Scientist: The target is a resolvase/invertase-type recombinase catalytic domain-containing protein, with this sequence: MSEFNRLQTRPTPGPPAPMDAVYARTAADDAAGTACRDQVREVLGLVEDAGKAAVYADARRSGLDADRPALRCLLADLRRGRIRRVVVRDVARLARSETVLEIILREVRAAGVELLTVEGAERHA

The starting design is a 71-residue minibinder: SERARKRREYQAAIHRAVKAYLRTKDARRTMRELRRLAEEIAEELGDEELVGNVLLIMDLIEFIEEEEERQ

The predicted pose of the binder on its target:
């Protein structure tokens, strides 16, 4: 039965998203961005194909800092259908505020994009 | 304390404004309300962290609206 199901032309729903996205952010005290780079390496360990992952990093940006250009690029790419999954160390990387986090997660969900965390934290902040 | 209670009330008001925005997409009304809240929080509490949070929300909403216009 399963062999025939796999051979039939009935595709699984949902087209593949083009890329996994890794998002990293470290606070203002991350001199030279070293901790941010280490965070990226850690998160890439969850990505199925690290060589094809898109990396978005906001080094030395507080979770309360409005100037977060990599986050903006990620959200734009989400809206353009270029991302299938967002992977972060924990949801606090996206935002320290529950209200800000709700906005971001709404955008992720609306794009049909999955969110994964390294530390097992859900979207709770 | 009175201060802690007022802080919780402002946090709830910020949350309500954002939820209304997500439901109605009325950016002008939401930005007006958030600006008012930031001013009141600064004046009554002097809570720089909470004010910063409101400003971040306003900036994120503005970014979202700009992206909607580009699509």
């Amino acid at each position: 039965m399963s062999e025939f199901n796999r051979l039939q032309t009935r595709p699984t729903p949902g087209p593949p998203a083009p890329m996994d996205a890794v998002y990293a952010r470290t606070a203002a005290d991350d001199a030279a961005g070293t901790a941010c780079r280490d965070q990226v390496r850690e998160v890439l360990g969850l990505v199925e194909d690290a060589g094809k992952a898109a990396v978005y990093a906001d080094a030395r940006r507080s979770g309360l800092d409005a100037d977060r250009p990599a986050l903006r690029c990620l959200l734009a790419d989400l809206r353009r259908g270029r991302i299938r999954r967002v992977v972060v160390r924990d949801v606090a990387r996206l935002a320290r505020s529950e209200t800000v986090l709700e906005i971001i997660l709404r955008e992720v969900r609306a794009a049909g994009v999955e969110l994964l965390t390294v530390e097992g934290a859900e979207r709770h902040a | 304390s009175e201060r802690a209670r007022k802080r919780r009330e402002y946090q709830a008001a910020i949350h309500r404004a954002v939820k209304a925005y997500l439901r109605t997409k009325d950016a002008r009304r939401t930005m007006r309300e958030l600006r008012r809240l930031a001013e009141e929080i600064a004046e009554e509490l002097g809570d720089e962290e909470l004010v910063g949070n409101v400003l971040l929300i306003m900036d994120l909403i503005e970014f979202i609206e700009e992206e909607e216009e580009r699509q």

How does it sit on the target?

Colleague: The binder has three helices, and the predictions find no settled placement for it. Every structure and outcome here is computed, and none comes from an assay. Each step is compared with the baseline, the best design so far.

Scientist: Do the binder mutations L to M at position 22 and L to V at position 60 damage the interface?

Colleague: Yes, predicted binding suffers. Both sites, on helices 1 and 3, stay hydrophobic, but neither design docks reliably, so contacts can't explain the loss.

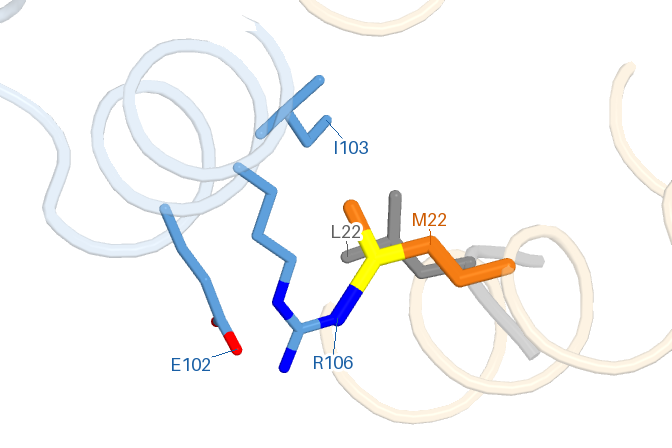
L to M at position 22, with the old side chain gray, the new one orange, and target E102, I103 and R106 blue. The close-ups each come from a single predicted structure, whose polar contacts are dashed; a bond that most other predictions lack is treated as absent in the text.

Scientist: Characterise the effect of V to I at position 18 with Q to V at position 71.

Colleague: Unfavourable: modelled binding weakens. Helix 1 gains a little bulk and the chain's end loses a polar group, with the placement still unresolved.

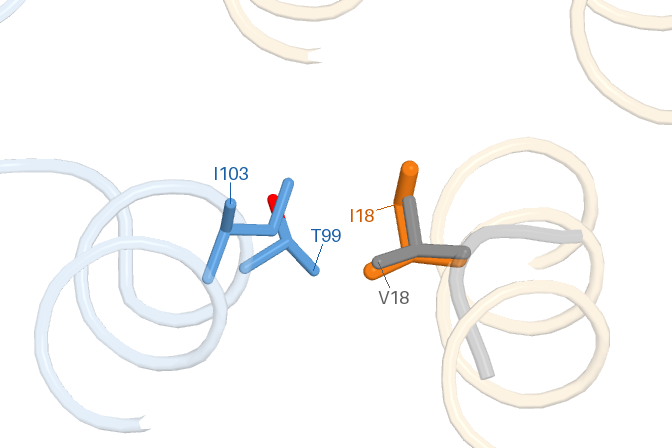
V to I at position 18, with target T99 and I103.

Scientist: Does L to N at position 22, with Q to H at position 71, help or hurt?

Colleague: It is predicted to hurt. Asparagine generally suits helices less well than leucine, though without a trustworthy complex that reason is a guess.

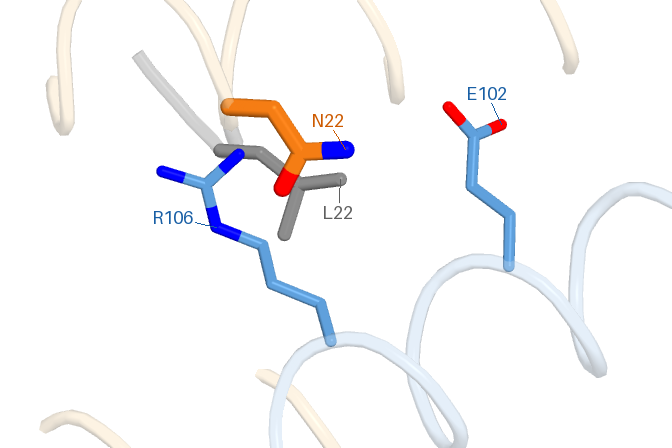
L to N at position 22, with target E102 and R106.

Scientist: Tell me if L to F at position 56, with I to T at position 64, compromises binding.

Colleague: Yes, computed binding is compromised. Helix 3 takes on an aromatic ring and a small polar residue, and no clear binding mode emerges.

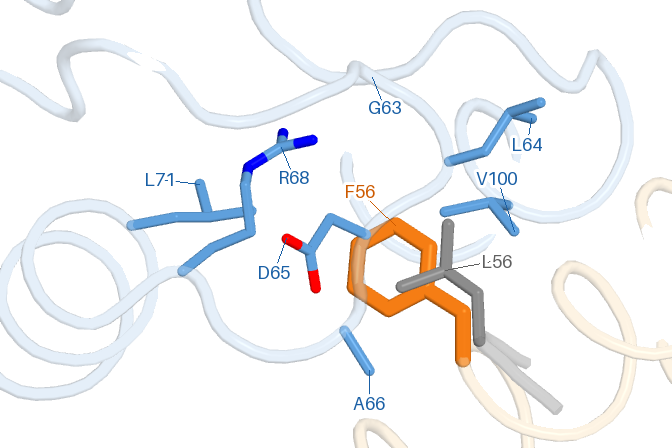
L to F at position 56, with target L64, A66, L71 and V100.

Scientist: How should H to L at position 15, with R to F at position 70, rank against the baseline?

Colleague: Below it in predicted binding. Both mutations add hydrophobic surface, but where that surface would lie against the target is uncertain.

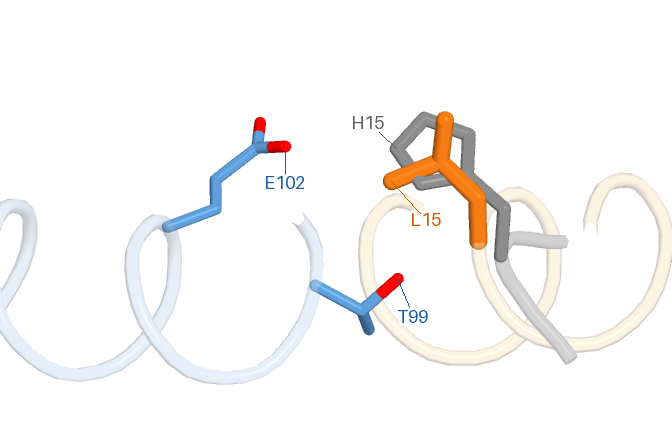
H to L at position 15, with target T99 and E102.

Scientist: Would L to V at position 22 and N to W at position 53 damage the interface?

Colleague: Yes, binding is expected to suffer. One side chain shrinks and the other grows considerably, with no dependable contacts to say which matters.

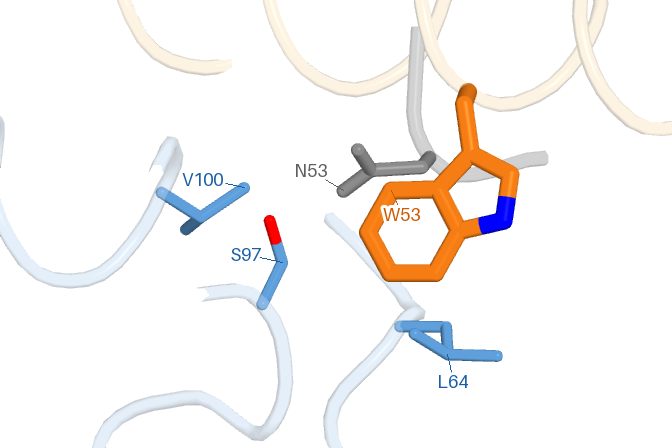
N to W at position 53, with target L64, S97 and V100.

Scientist: What is the effect of L to Y at position 60 with I to R at position 64?

Colleague: Unfavourable: predicted binding drops. Two aliphatic sites on helix 3 become larger and more polar, and docking stays ambiguous. The starting design remains the baseline.

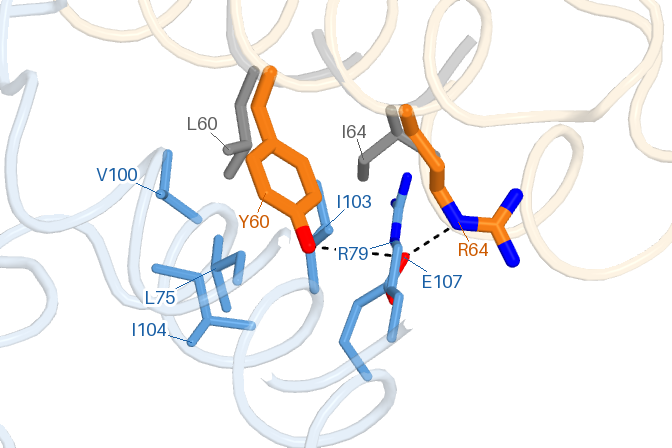
L to Y at position 60 and I to R at position 64, with target L75, R79, I103, I104 and E107.

Scientist: Does K to R at position 19, with N to E at position 53, help or hurt?

Colleague: It helps greatly in the predictions, and both mutations enter the baseline. The binder now has a definite placement. Its R19, on helix 1, forms a salt bridge with target E102, while its E53, on helix 3, rests against target S97 and hydrogen-bonds to it. These polar pairings may fix the orientation of both helices, but neither mutation can take the credit alone.

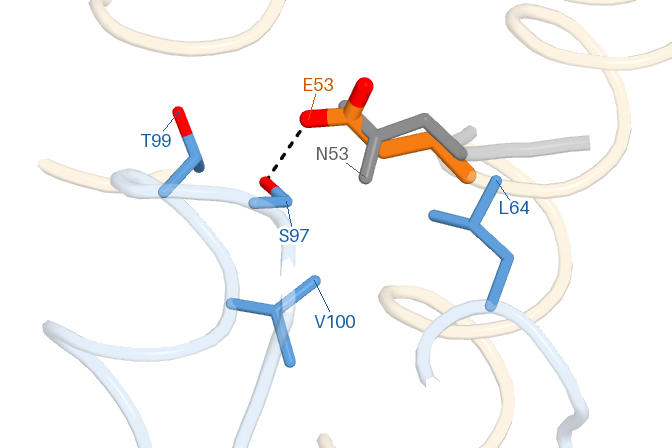
N to E at position 53, with target L64, S97, T99 and V100.

Scientist: Tell me if E to D at position 53, with D to W at position 59, compromises binding.

Colleague: It doesn't; it strengthens predicted binding, and both are kept. The shorter D53 loses the hydrogen bond and only grazes target S97 and V100. Binder D59 touches target A66 and forms a salt bridge with R72, whereas W59 lies against target R68 and R72. A broad indole ring suits arginine's long chain and flat charged end, which may explain part of the gain.

Elsewhere, binder E66 takes over the salt bridge to target R72, binder L60 meets target I104, and binder E48 replaces E49 against target L64. Binder L22 loses touch with target E102.

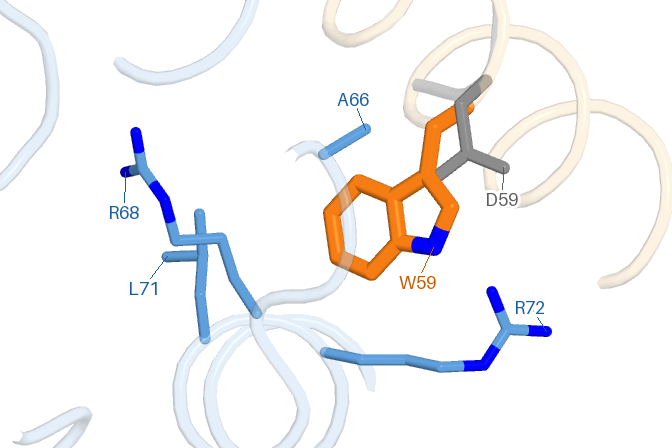
D to W at position 59, with target A66, R68, L71 and R72.

Scientist: Where does F to L at position 63, with I to D at position 64, rank against the baseline?

Colleague: Far below it in computed binding, and the placement becomes uncertain. In the baseline, binder F63 spans target R72, L75, A76 and R79, and binder I64 touches target E107. Leucine may underfill that patch, and aspartate may repel E107.

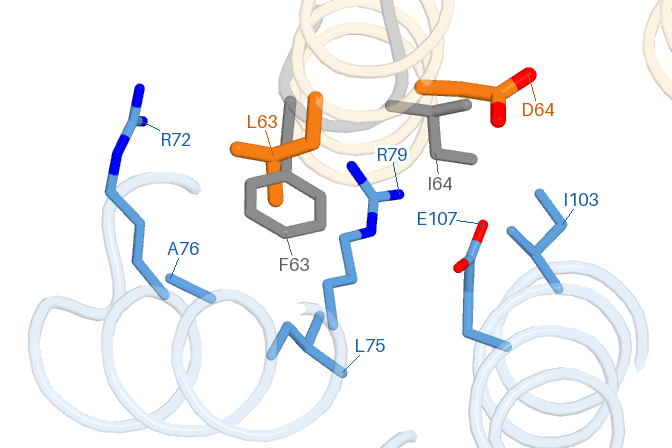
F to L at position 63 and I to D at position 64, with target R72, L75, A76, R79 and E107.

Scientist: Can you tell me whether I to H at position 64, with R to W at position 70, damages the interface?

Colleague: Yes, predicted binding suffers badly. Binder H64 hydrogen-bonds to target E107 in place of isoleucine's packing. Binder W70 removes a positive charge near target R80 but finds no lasting partner.

Binder H15 trades its packing on target T99 and its hydrogen bond to E102 for a hydrogen bond to T99. Binder K25 approaches the like-charged target R106, binder L56 leaves target A66, and binder W59 reaches target L75. These mixed shifts don't clearly explain so large a loss, but they show that a new hydrogen bond is no guarantee of improvement.

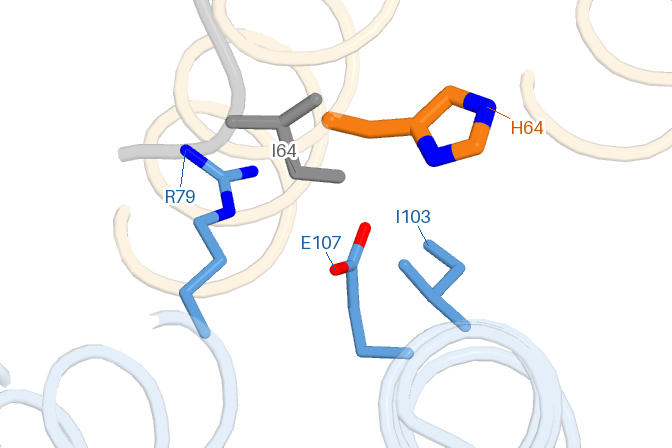
I to H at position 64, with target R79, I103 and E107.

Scientist: Does L to F at position 22, with R to E at position 28, help or hurt?

Colleague: It helps modelled binding, and both carry forward. Binder L22 contacts only target R106, while F22 also reaches I103, plausibly covering more hydrophobic surface. Position 28, on helix 2, makes no consistent target contact with either side chain, although its charge reversal could contribute indirectly.

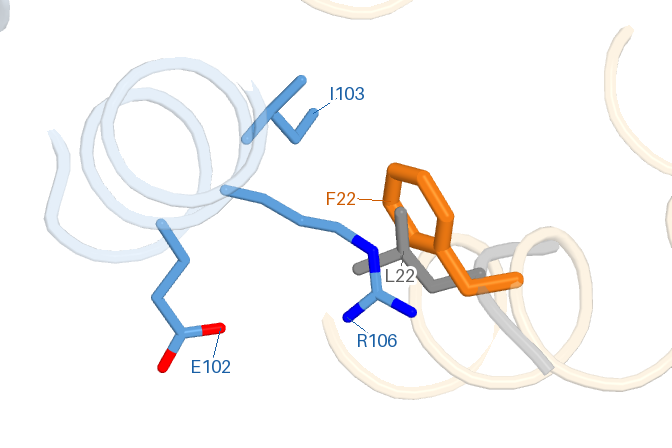
L to F at position 22, with target E102, I103 and R106.

Scientist: Tell me if I to R at position 57, with R to Y at position 70, compromises binding.

Colleague: Yes, severely, according to the predictions, and the binder no longer docks reliably. Its I57 nestles against target T99, V100 and I103, a largely nonpolar patch that probably accommodates a long, charged arginine poorly. The tyrosine, replacing an arginine near target R80, may share the blame.

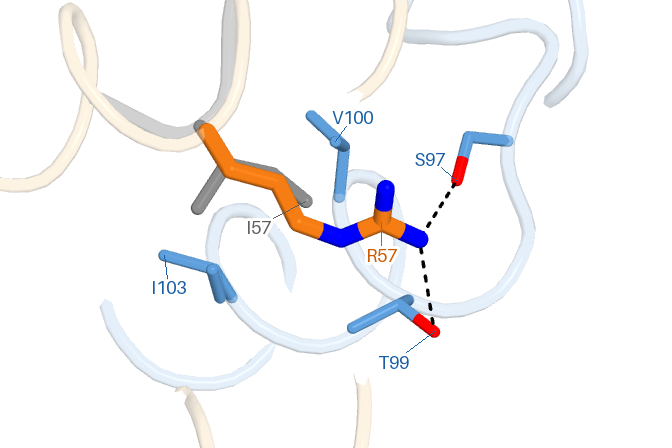
I to R at position 57, with target S97, T99, V100 and I103.

Scientist: How should E to D at position 49, with L to V at position 56, be ranked?

Colleague: About level with the baseline in predicted binding, so neither is adopted. Binder position 49 exchanges its salt bridge to target R96 for a backbone hydrogen bond with that residue. Binder V56 touches target V100 as leucine does, and binder H15 loses its packing against target T99. Both shorter side chains keep their partners, which may be why little changes.

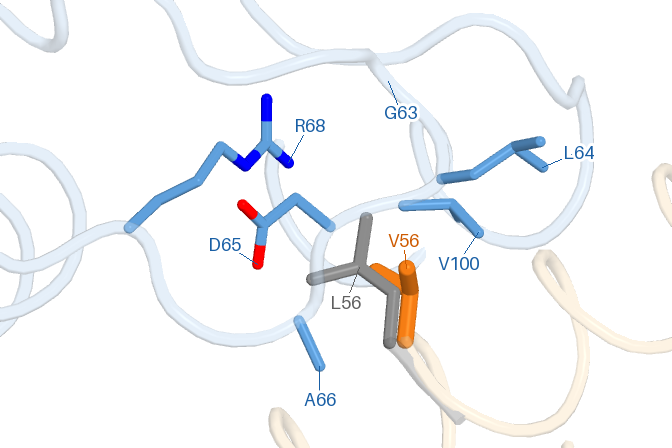
L to V at position 56, with target L64, A66, R68 and V100.

Scientist: Do I to Y at position 57 and I to Q at position 64 damage the interface?

Colleague: Yes, expected binding falls sharply, with no credible placement left. Tyrosine may be too bulky where binder I57 fits against target T99, V100 and I103. Binder I64 only brushes target R79, I103 and E107 in this baseline, but the glutamine could matter too.

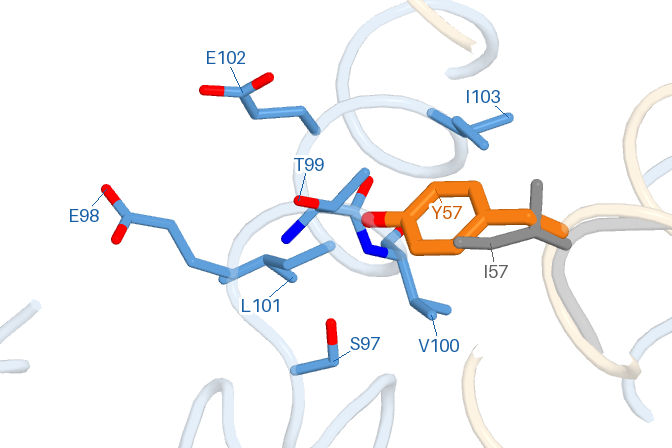
I to Y at position 57, with the variant overlaid on the baseline's pose beside target T99, V100 and I103.

Scientist: Characterise F to L at position 63 with I to P at position 64.

Colleague: Strongly unfavourable: predicted binding is much weaker, and the binder's position is unresolved. The ring that covers target R72, L75, A76 and R79 is gone, and proline, which lacks a backbone hydrogen-bond donor, probably distorts helix 3.

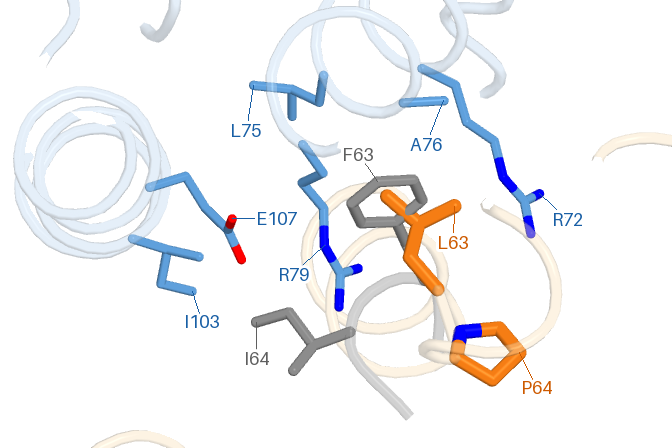
F to L at position 63 and I to P at position 64, with target R72, L75, A76, R79 and E107.

Scientist: Which design is best overall?

Colleague: The current baseline, whose sequence is: SERARKRREYQAAIHRAVRAYFRTKDAERTMRELRRLAEEIAEELGDEELVGDVLLIMWLIEFIEEEEERQ

Relative to the start, it carries K to R at position 19, L to F at position 22, R to E at position 28, N to D at position 53 and D to W at position 59. Its predicted binding is far better, and its interface is modelled with confidence.

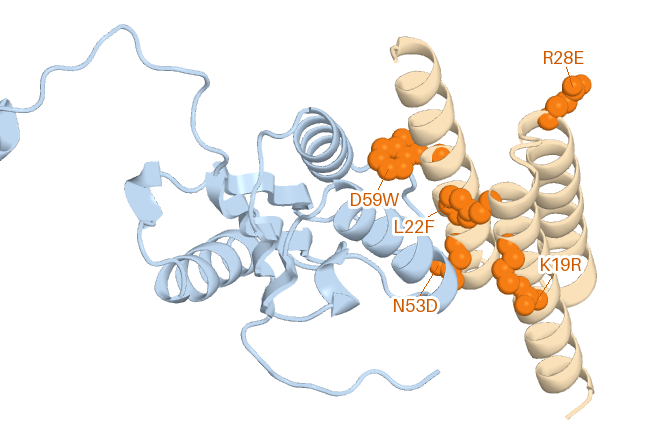
The whole final complex, with the target pale blue, the binder pale orange, and side chains that differ from the start as orange spheres.

Scientist: So what does this target want from a binder?

Colleague: The predictions favour a hydrophobic centre, with aliphatic binder residues V18, L56, I57 and L60 covering target T99, V100, I103 and I104. Aromatic rings suit the places where arginines flank nonpolar surface: binder F22 against target I103 and R106, W59 against target R68, L71 and R72, and F63 against target R72, L75, A76 and R79.

Around the edge they favour polar, mostly acidic partners. Binder E49, E66, E67 and E68 pair with target R96, R72, R80 and R79, respectively. Binder H15 hydrogen-bonds to target E102, and binder D53 sits against target S97. Arginine at position 19 and an acid at 53 arrive together with the first definite placement, although the R19 salt bridge isn't among the final contacts.

They disfavour arginine or tyrosine at binder position 57, leucine at 63, and replacing I64, particularly with an acid beside target E107 or a helix-breaking proline. Each of those cautions is inferred from paired mutations, so the safer predicted choice is to keep I57, F63 and I64 together.